Biochemist: What surface of the target does the binder cover?

Structural biologist: A mostly helical patch, with some loop and strand residues, on a bacterial histidine kinase, possibly just one domain of it. The binder is a nanobody. Every effect we discuss is computed from predicted structures, and none has been confirmed by experiment.

Biochemist: Here is the target: MTFQELQPKVTELLSQGGISRDEKLKNLCGLLSDTISHYDWVGFYFADHETRTLHLGPYVGAETDHTVIPFGKGICGQVAESNANFVVPDVKAQDNYIACSLTVKSEIVVPLFVHGKNIGQIDIDSHVLDPFTKEDETFLEFVNQEVAKLF

And the starting nanobody: QVQLVESGGGLVQAGGSLRLSCAASGRTDSIYYMGWFRQAQGKEREFVATINWKTGRTYYTNSVKGRFTISRDDATNTVYLQMNSLKPEDTAIYYCAAKVSKSGFLFYKPEEYDYWGQGTQVTVSS

Predicted structure:
């Protein structure tokens, strides 16, 4: 399935009635991880600008202890400050990396903007090296645009 | 072509337990998801639980979380639904369903599933 074919499924999932926003986001993480073979961990972090920390939201994949990440720390913390996509082809090449698991090889983080404000991010870990392309970035920007409508 | 046969339904008192089974036969190597839906009298068929056959990842509707457990046996191509702490509101015909395609799947929607069993009645008395 192409990213363009997956887009309407994302929109429909997020319009589901009778469930909370967090449930929609967890189901979205499941859809992405189940459909896209190199999306081994999919989750959201939400920014607290008063404390300058990211807080783990809905996710699928291996359990993690990184429930609170300071701004500037690790790949996710850097995106909270830069407001820009961060594509990491090889996590071992990053000096400022918070290791979640020995099986994680690569990561992409795309910031989530609501009315121009960075309120968080989608975070994708992969067990393969260099799997993320511009098409992944474009798709995840679309996902976050749809997620933003829930705020 | 996949055939699904449910078993294990019946009458049970509130607070009791039942275990449903769904055996798959035919071209079972193509199964991507197997799960359970239920239909109470006068209501539409609703999602209960499903399991991704490749990853083992499970999904539940909120009203059954903590009470129902979906599991699988790869050797027999069978999915189980362990139903604990049953309530009268759980009374329904329970249907097994299978998805054989990987093509952008909304696991909670019955129209996304390709094959269905004939159903098994679960009745929970107060």
């Amino acid at each position: 399935m192409t990213f363009q074919e997956l887009q309407p499924k994302v929109t429909e999932l997020l319009s589901q009635g009778g469930i909370s926003r967090d449930e929609k986001l967890k189901n979205l993480c499941g859809l992405l991880s189940d459909t896209i073979s190199h999306y081994d961990w999919v989750g959201f972090y939400f920014a607290d600008h008063e404390t300058r920390t990211l807080h783990l939201g809905p996710y699928v994949g291996a359990e993690t202890d990184h429930t609170v990440i300071p701004f500037g720390k690790g790949i996710c913390g850097q995106v909270a400050e830069s407001n820009a996509n961060f594509v990491v082809p090889d996590v071992k090449a990053q000096d400022n990396y918070i290791a979640c698991s020995l099986t994680v090889k690569s990561e992409i983080v795309v910031p989530l903007f609501v009315h121009g404000k960075n309120i968080g991010q989608i975070d994708i870990d992969s067990h393969v090296l260099d799997p993320f392309t511009k098409e992944d970035e474009t798709f995840l920007e679309f996902v976050n645009q749809e997620v933003a409508k829930l705020f | 072509q996949v055939q699904l046969v449910e078993s294990g339904g019946g009458l049970v008192q509130a607070g009791g337990s039942l275990r449903l089974s769904c055996a798959a036969s035919g071209r079972t190597d193509s199964i991507y998801y197997m799960g359970w839906f239920r239909q109470a009298q006068g209501k539409e068929r609703e999602f209960v639980a499903t399991i991704n056959w490749k990853t083992g990842r499970t999904y539940y509707t909120n009203s059954v979380k903590g009470r129902f457990t979906i599991s699988r046996d790869d050797a027999t191509n069978t999915v189980y639904l362990q139903m604990n702490s049953l309530k009268p509101e759980d009374t329904a015909i329970y249907y097994c369903a299978a998805k054989v395609s990987k093509s952008g799947f909304l696991f909670y929607k019955p129209e996304e599933y390709d094959y269905w069993g004939q159903g098994t009645q679960v009745t929970v008395s107060s």

Numbering is sequential along each chain, with no antibody scheme. All replacements are in the binder, and each mutant is compared with the baseline, the best design so far. What does Y108T do?

Structural biologist: It is predicted to be harmful. Tyr108, in CDR3, rests against the target's Gln16, whereas the threonine mutant has no reliable placement on the target. Threonine may be too short to cover that surface.

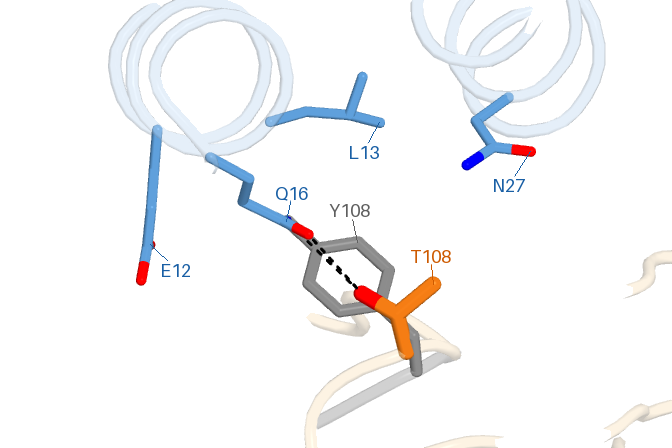
Y108T near the target's Glu12, Leu13, Gln16 and Asn27, with the old side chain gray, the new one orange and target residues blue. These views use one predicted model apiece and draw its polar contacts as dashes; the text goes by what most predictions agree on, which may be fewer bonds.

Biochemist: And Y33R, in CDR1?

Structural biologist: That replacement is also predicted to be harmful. Tyr33 hydrogen-bonds to the target's Asp34. Arginine could in principle pair with that carboxylate, but no convincing complex emerges, so complementary charge seems insufficient here.

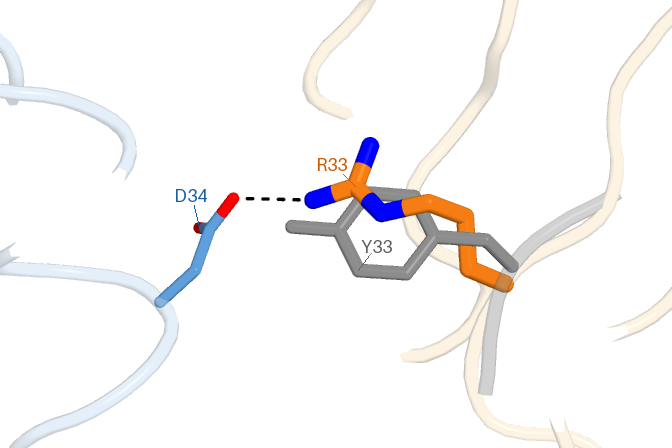
Y33R beside the target's Asp34.

Biochemist: What about Y108W?

Structural biologist: This one is predicted to be helpful and becomes the baseline. Tryptophan keeps tyrosine's contact with the target's Gln16 and reaches Leu13 too, probably because its larger ring system covers more nonpolar surface. The binder's Tyr32 also gains packing against the target's Asp34.

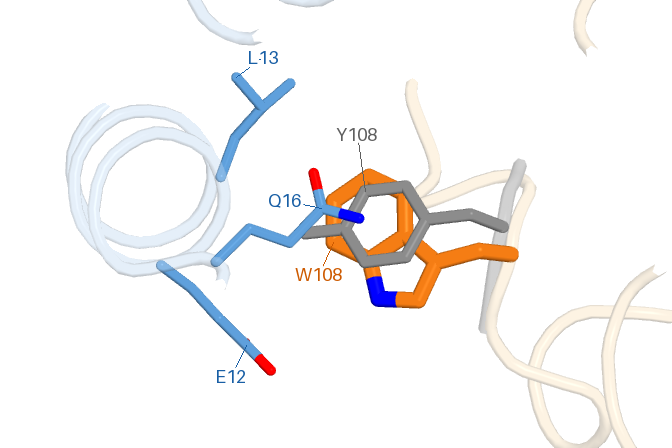
Y108W with the target's Glu12, Leu13 and Gln16.

Biochemist: Next door, F107S?

Structural biologist: The prediction is that it is very harmful. Phe107 lies against the target's Asn27, and with serine the binding arrangement becomes uncertain. A small hydroxyl group presumably cannot replace the ring's broad contact.

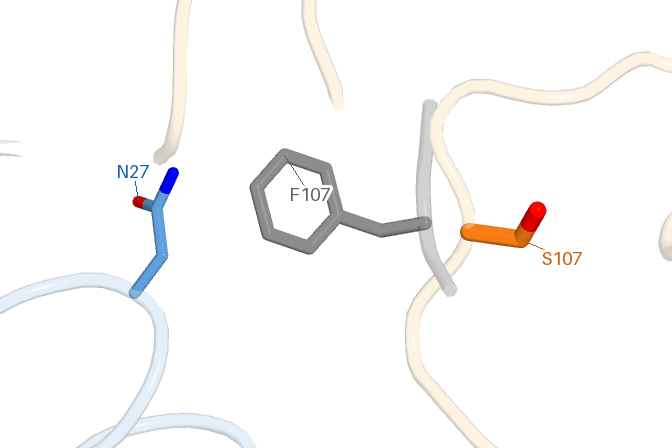
F107S by the target's Asn27, with the mutant laid onto the earlier design's pose.

Biochemist: How does Y33K fare?

Structural biologist: It is predicted to be strongly harmful. In this baseline Tyr33 both hydrogen-bonds to the target's Asp34 and packs against it, while lysine yields no dependable complex. As with arginine, a long, positive side chain appears to suit the position poorly.

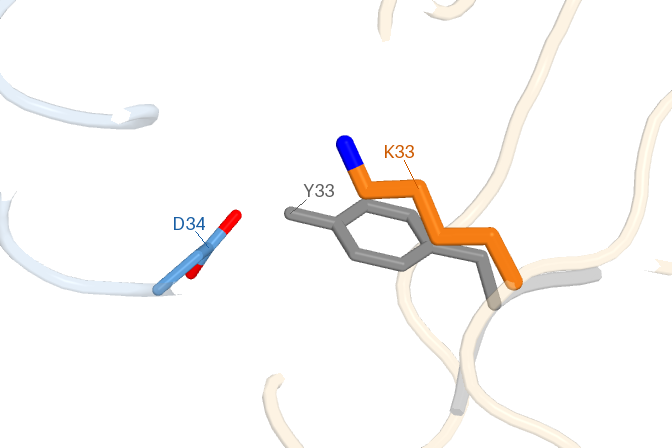
Y33K next to the target's Asp34.

Biochemist: And R57M, in CDR2?

Structural biologist: Harmful, according to the prediction. Arg57 forms a salt bridge with the target's Asp34 and leans on Val60. Methionine is long but uncharged, and the mutant cannot be placed with confidence, which suggests that the salt bridge matters.

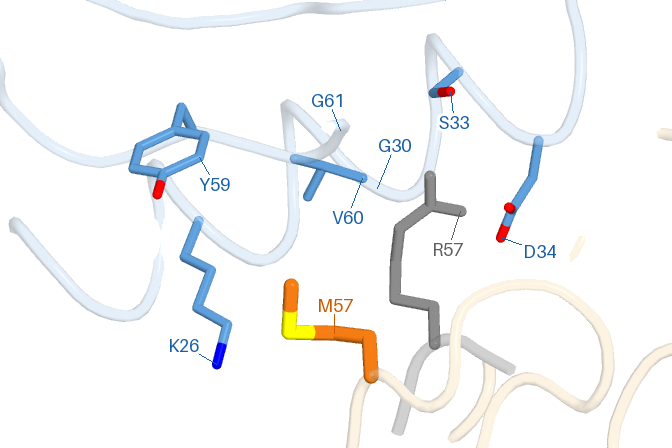
R57M among the target's Lys26, Gly30, Ser33, Asp34, Tyr59, Val60 and Gly61.

Biochemist: What happens with W108F?

Structural biologist: It is predicted to be harmful. Tryptophan spans the target's Leu13 and Gln16, but phenylalanine leaves the complex poorly defined. Being aromatic is apparently not enough; tryptophan's size or its ring NH may count.

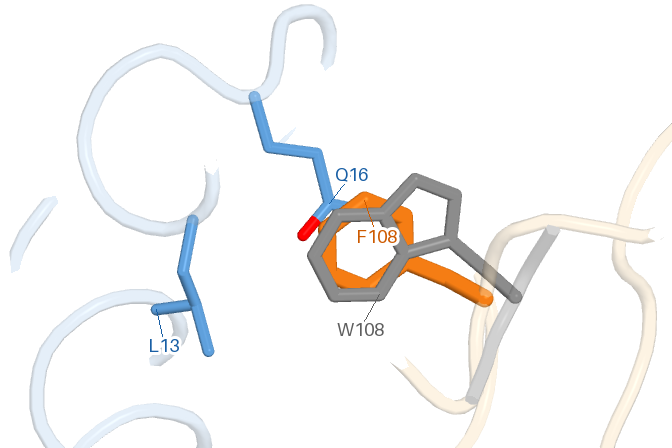
W108F facing the target's Leu13 and Gln16.

Biochemist: And G104Y, also in CDR3?

Structural biologist: That is predicted to be severely harmful. Gly104 just grazes the target's Met1, Lys9, Leu31 and Thr35, and the tyrosine mutant finds no trustworthy fit. There may be no room for a ring, or the loop may need glycine's backbone flexibility.

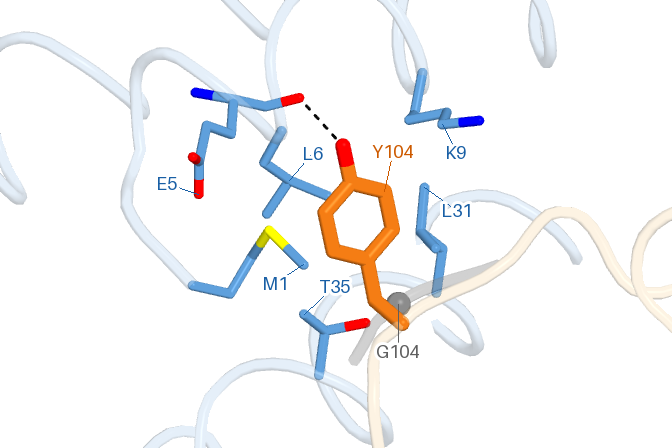
G104Y amid the target's Met1, Glu5, Leu6, Lys9, Leu31 and Thr35.

Biochemist: What about Y33A?

Structural biologist: It is predicted to be very helpful, and it joins Trp108 in the baseline. Tyrosine's hydrogen bond and packing with the target's Asp34 disappear, alanine makes no consistent target contact, and the binder's Tyr32 loses its packing on Asp34. The contacts don't explain the gain. Since tyrosine, arginine and lysine all do worse, a small side chain may relieve crowding.

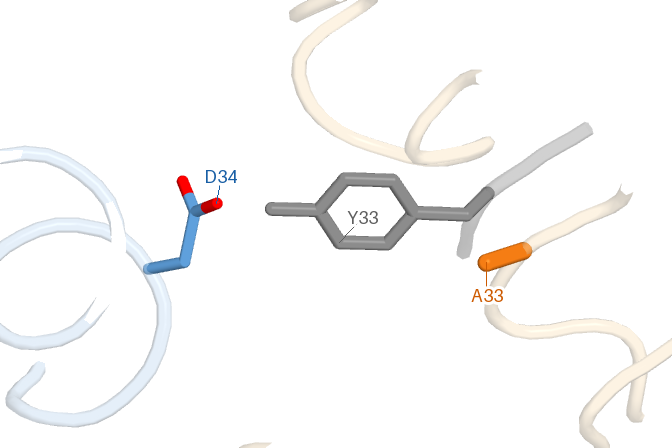
Y33A near the target's Asp34.

Biochemist: Back in CDR3, S103P?

Structural biologist: It is predicted to be harmless, with essentially no change, so the baseline keeps serine. Ser103 packs against the target's Met1, while proline only brushes Met1 and Asp34. The binder's Gly104 gains a backbone hydrogen bond to the target's Lys9, which may offset the lost packing.

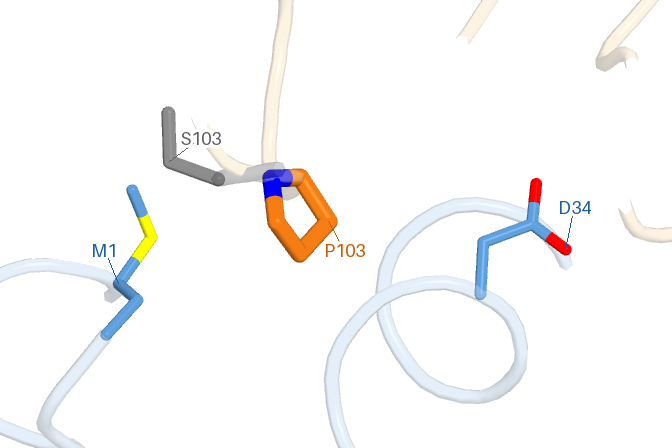
S103P with the target's Met1 and Asp34.

Biochemist: And T55S, in CDR2?

Structural biologist: This replacement is predicted to be helpful and is carried forward. Threonine hardly meets the target's Asp34, whereas serine hydrogen-bonds to it, and the binder's Arg57 gains contact with the target's Gly30. Removing the methyl group plausibly lets the hydroxyl approach the carboxylate.

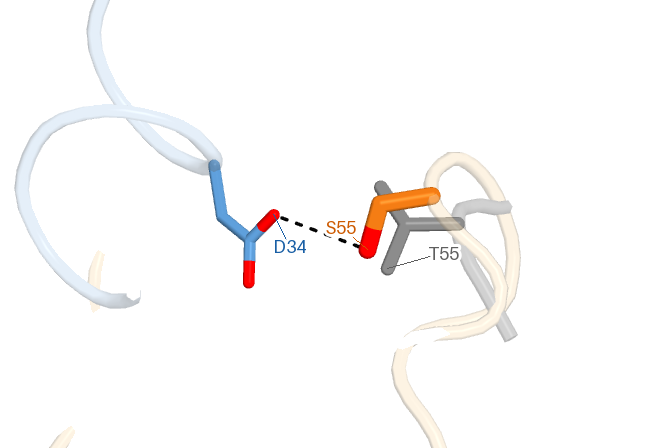
T55S beside the target's Asp34.

Biochemist: What does N52Y do in the same loop?

Structural biologist: It is predicted to be highly harmful. Asn52 by now makes only glancing contact with the target's Asp34. Tyrosine packs against that aspartate, but the binder loses Ser55's hydrogen bond to it and Arg57's contact with the target's Gly30. The ring seems to displace more useful neighbors.

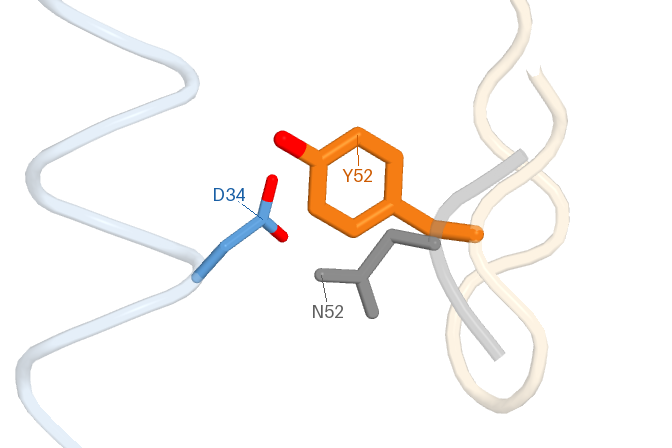
N52Y against the target's Asp34.

Biochemist: How about R57S?

Structural biologist: The prediction makes it very harmful. Arginine supplies the salt bridge to the target's Asp34 and packs on Gly30 and Val60; serine scarcely reaches Asp34 or Val60. The binder's Ser103 also loses its packing on the target's Met1. Taken with methionine, this suggests a need for both reach and positive charge.

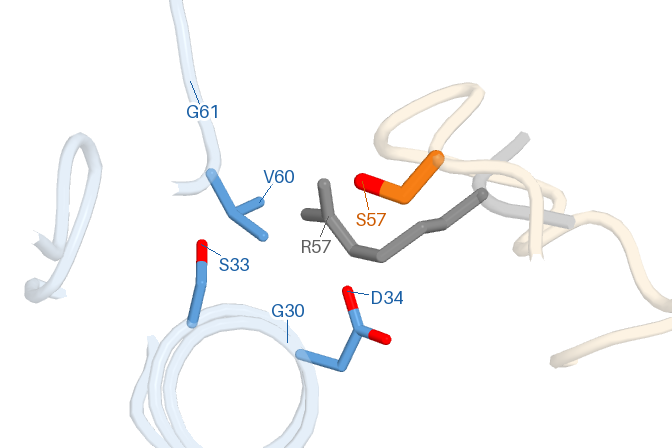
R57S with the target's Gly30, Ser33, Asp34, Val60 and Gly61.

Biochemist: And Y32F, in CDR1?

Structural biologist: It is predicted to be harmless but no real gain, so tyrosine stays. Tyr32 hydrogen-bonds to the backbone of the target's Asp34, and phenylalanine packs against that residue instead. The two contacts appear to be worth about the same.

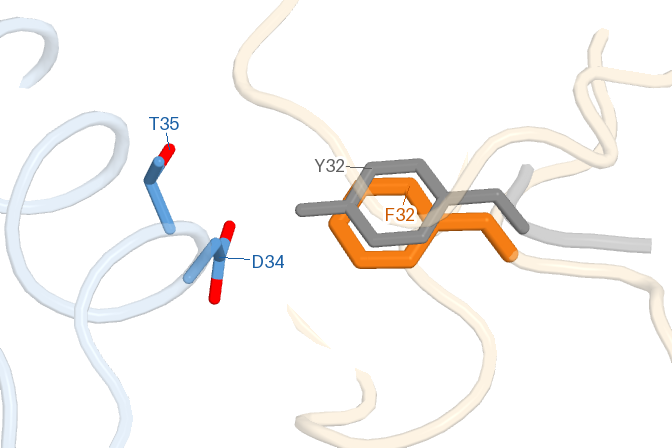
Y32F near the target's Asp34 and Thr35.

Biochemist: What about W108Y?

Structural biologist: Restoring tyrosine is predicted to be strongly harmful. It packs on the target's Lys9 in place of tryptophan's partners, Leu13 and Gln16, and the binder's Ser103 loses its packing on the target's Met1. This suggests that the binder shifts without the larger ring to hold it.

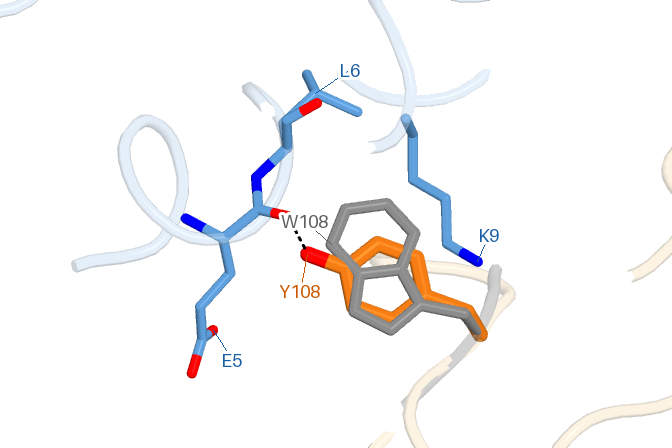
W108Y by the target's Glu5, Leu6 and Lys9, with the old binder laid onto the new pose.

Biochemist: Which design comes out best overall?

Structural biologist: The one carrying Y33A, T55S and Y108W. It is predicted to be far better than the start, with a confidently modelled interface, though whether it really binds is unknown.

Its sequence is: QVQLVESGGGLVQAGGSLRLSCAASGRTDSIYAMGWFRQAQGKEREFVATINWKSGRTYYTNSVKGRFTISRDDATNTVYLQMNSLKPEDTAIYYCAAKVSKSGFLFWKPEEYDYWGQGTQVTVSS

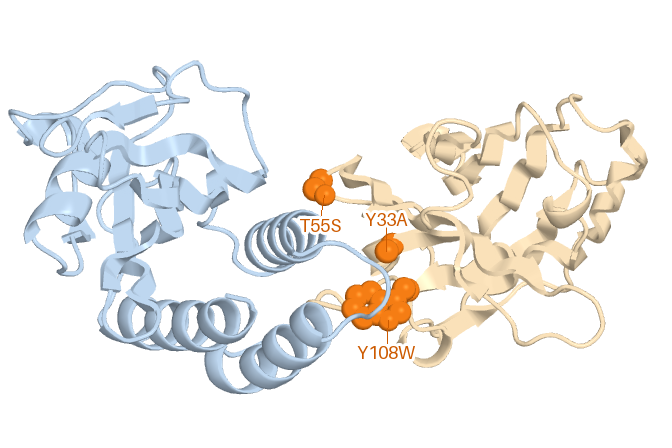
The whole final complex, with the target pale blue, the binder pale orange and side chains that differ from the start as orange spheres.

Biochemist: So what does this target want from a binder?

Structural biologist: The predictions favor two main contact areas. Around the target's Asp34, they favor a long, positive arginine at binder position 57, a small hydrogen-bonding serine at 55, and either tyrosine or phenylalanine at 32. In CDR3, they favor tryptophan at 108 over the target's Leu13 and Gln16, and phenylalanine at 107 against Asn27.

The binder's Leu106 also packs on the target's Lys9, Glu12 and Leu13, while its Lys109, Glu112 and Lys65 form salt bridges with the target's Glu12, Lys9 and Glu23, respectively. Those binder positions are not varied here, so their importance is less certain.

The predictions argue against smaller side chains at binder positions 107 and 108, losing the charge at 57, and bulky rings at 52 or 104. At 33 they favor little alanine over tyrosine or a long, positive side chain, even at the cost of a hydrogen bond.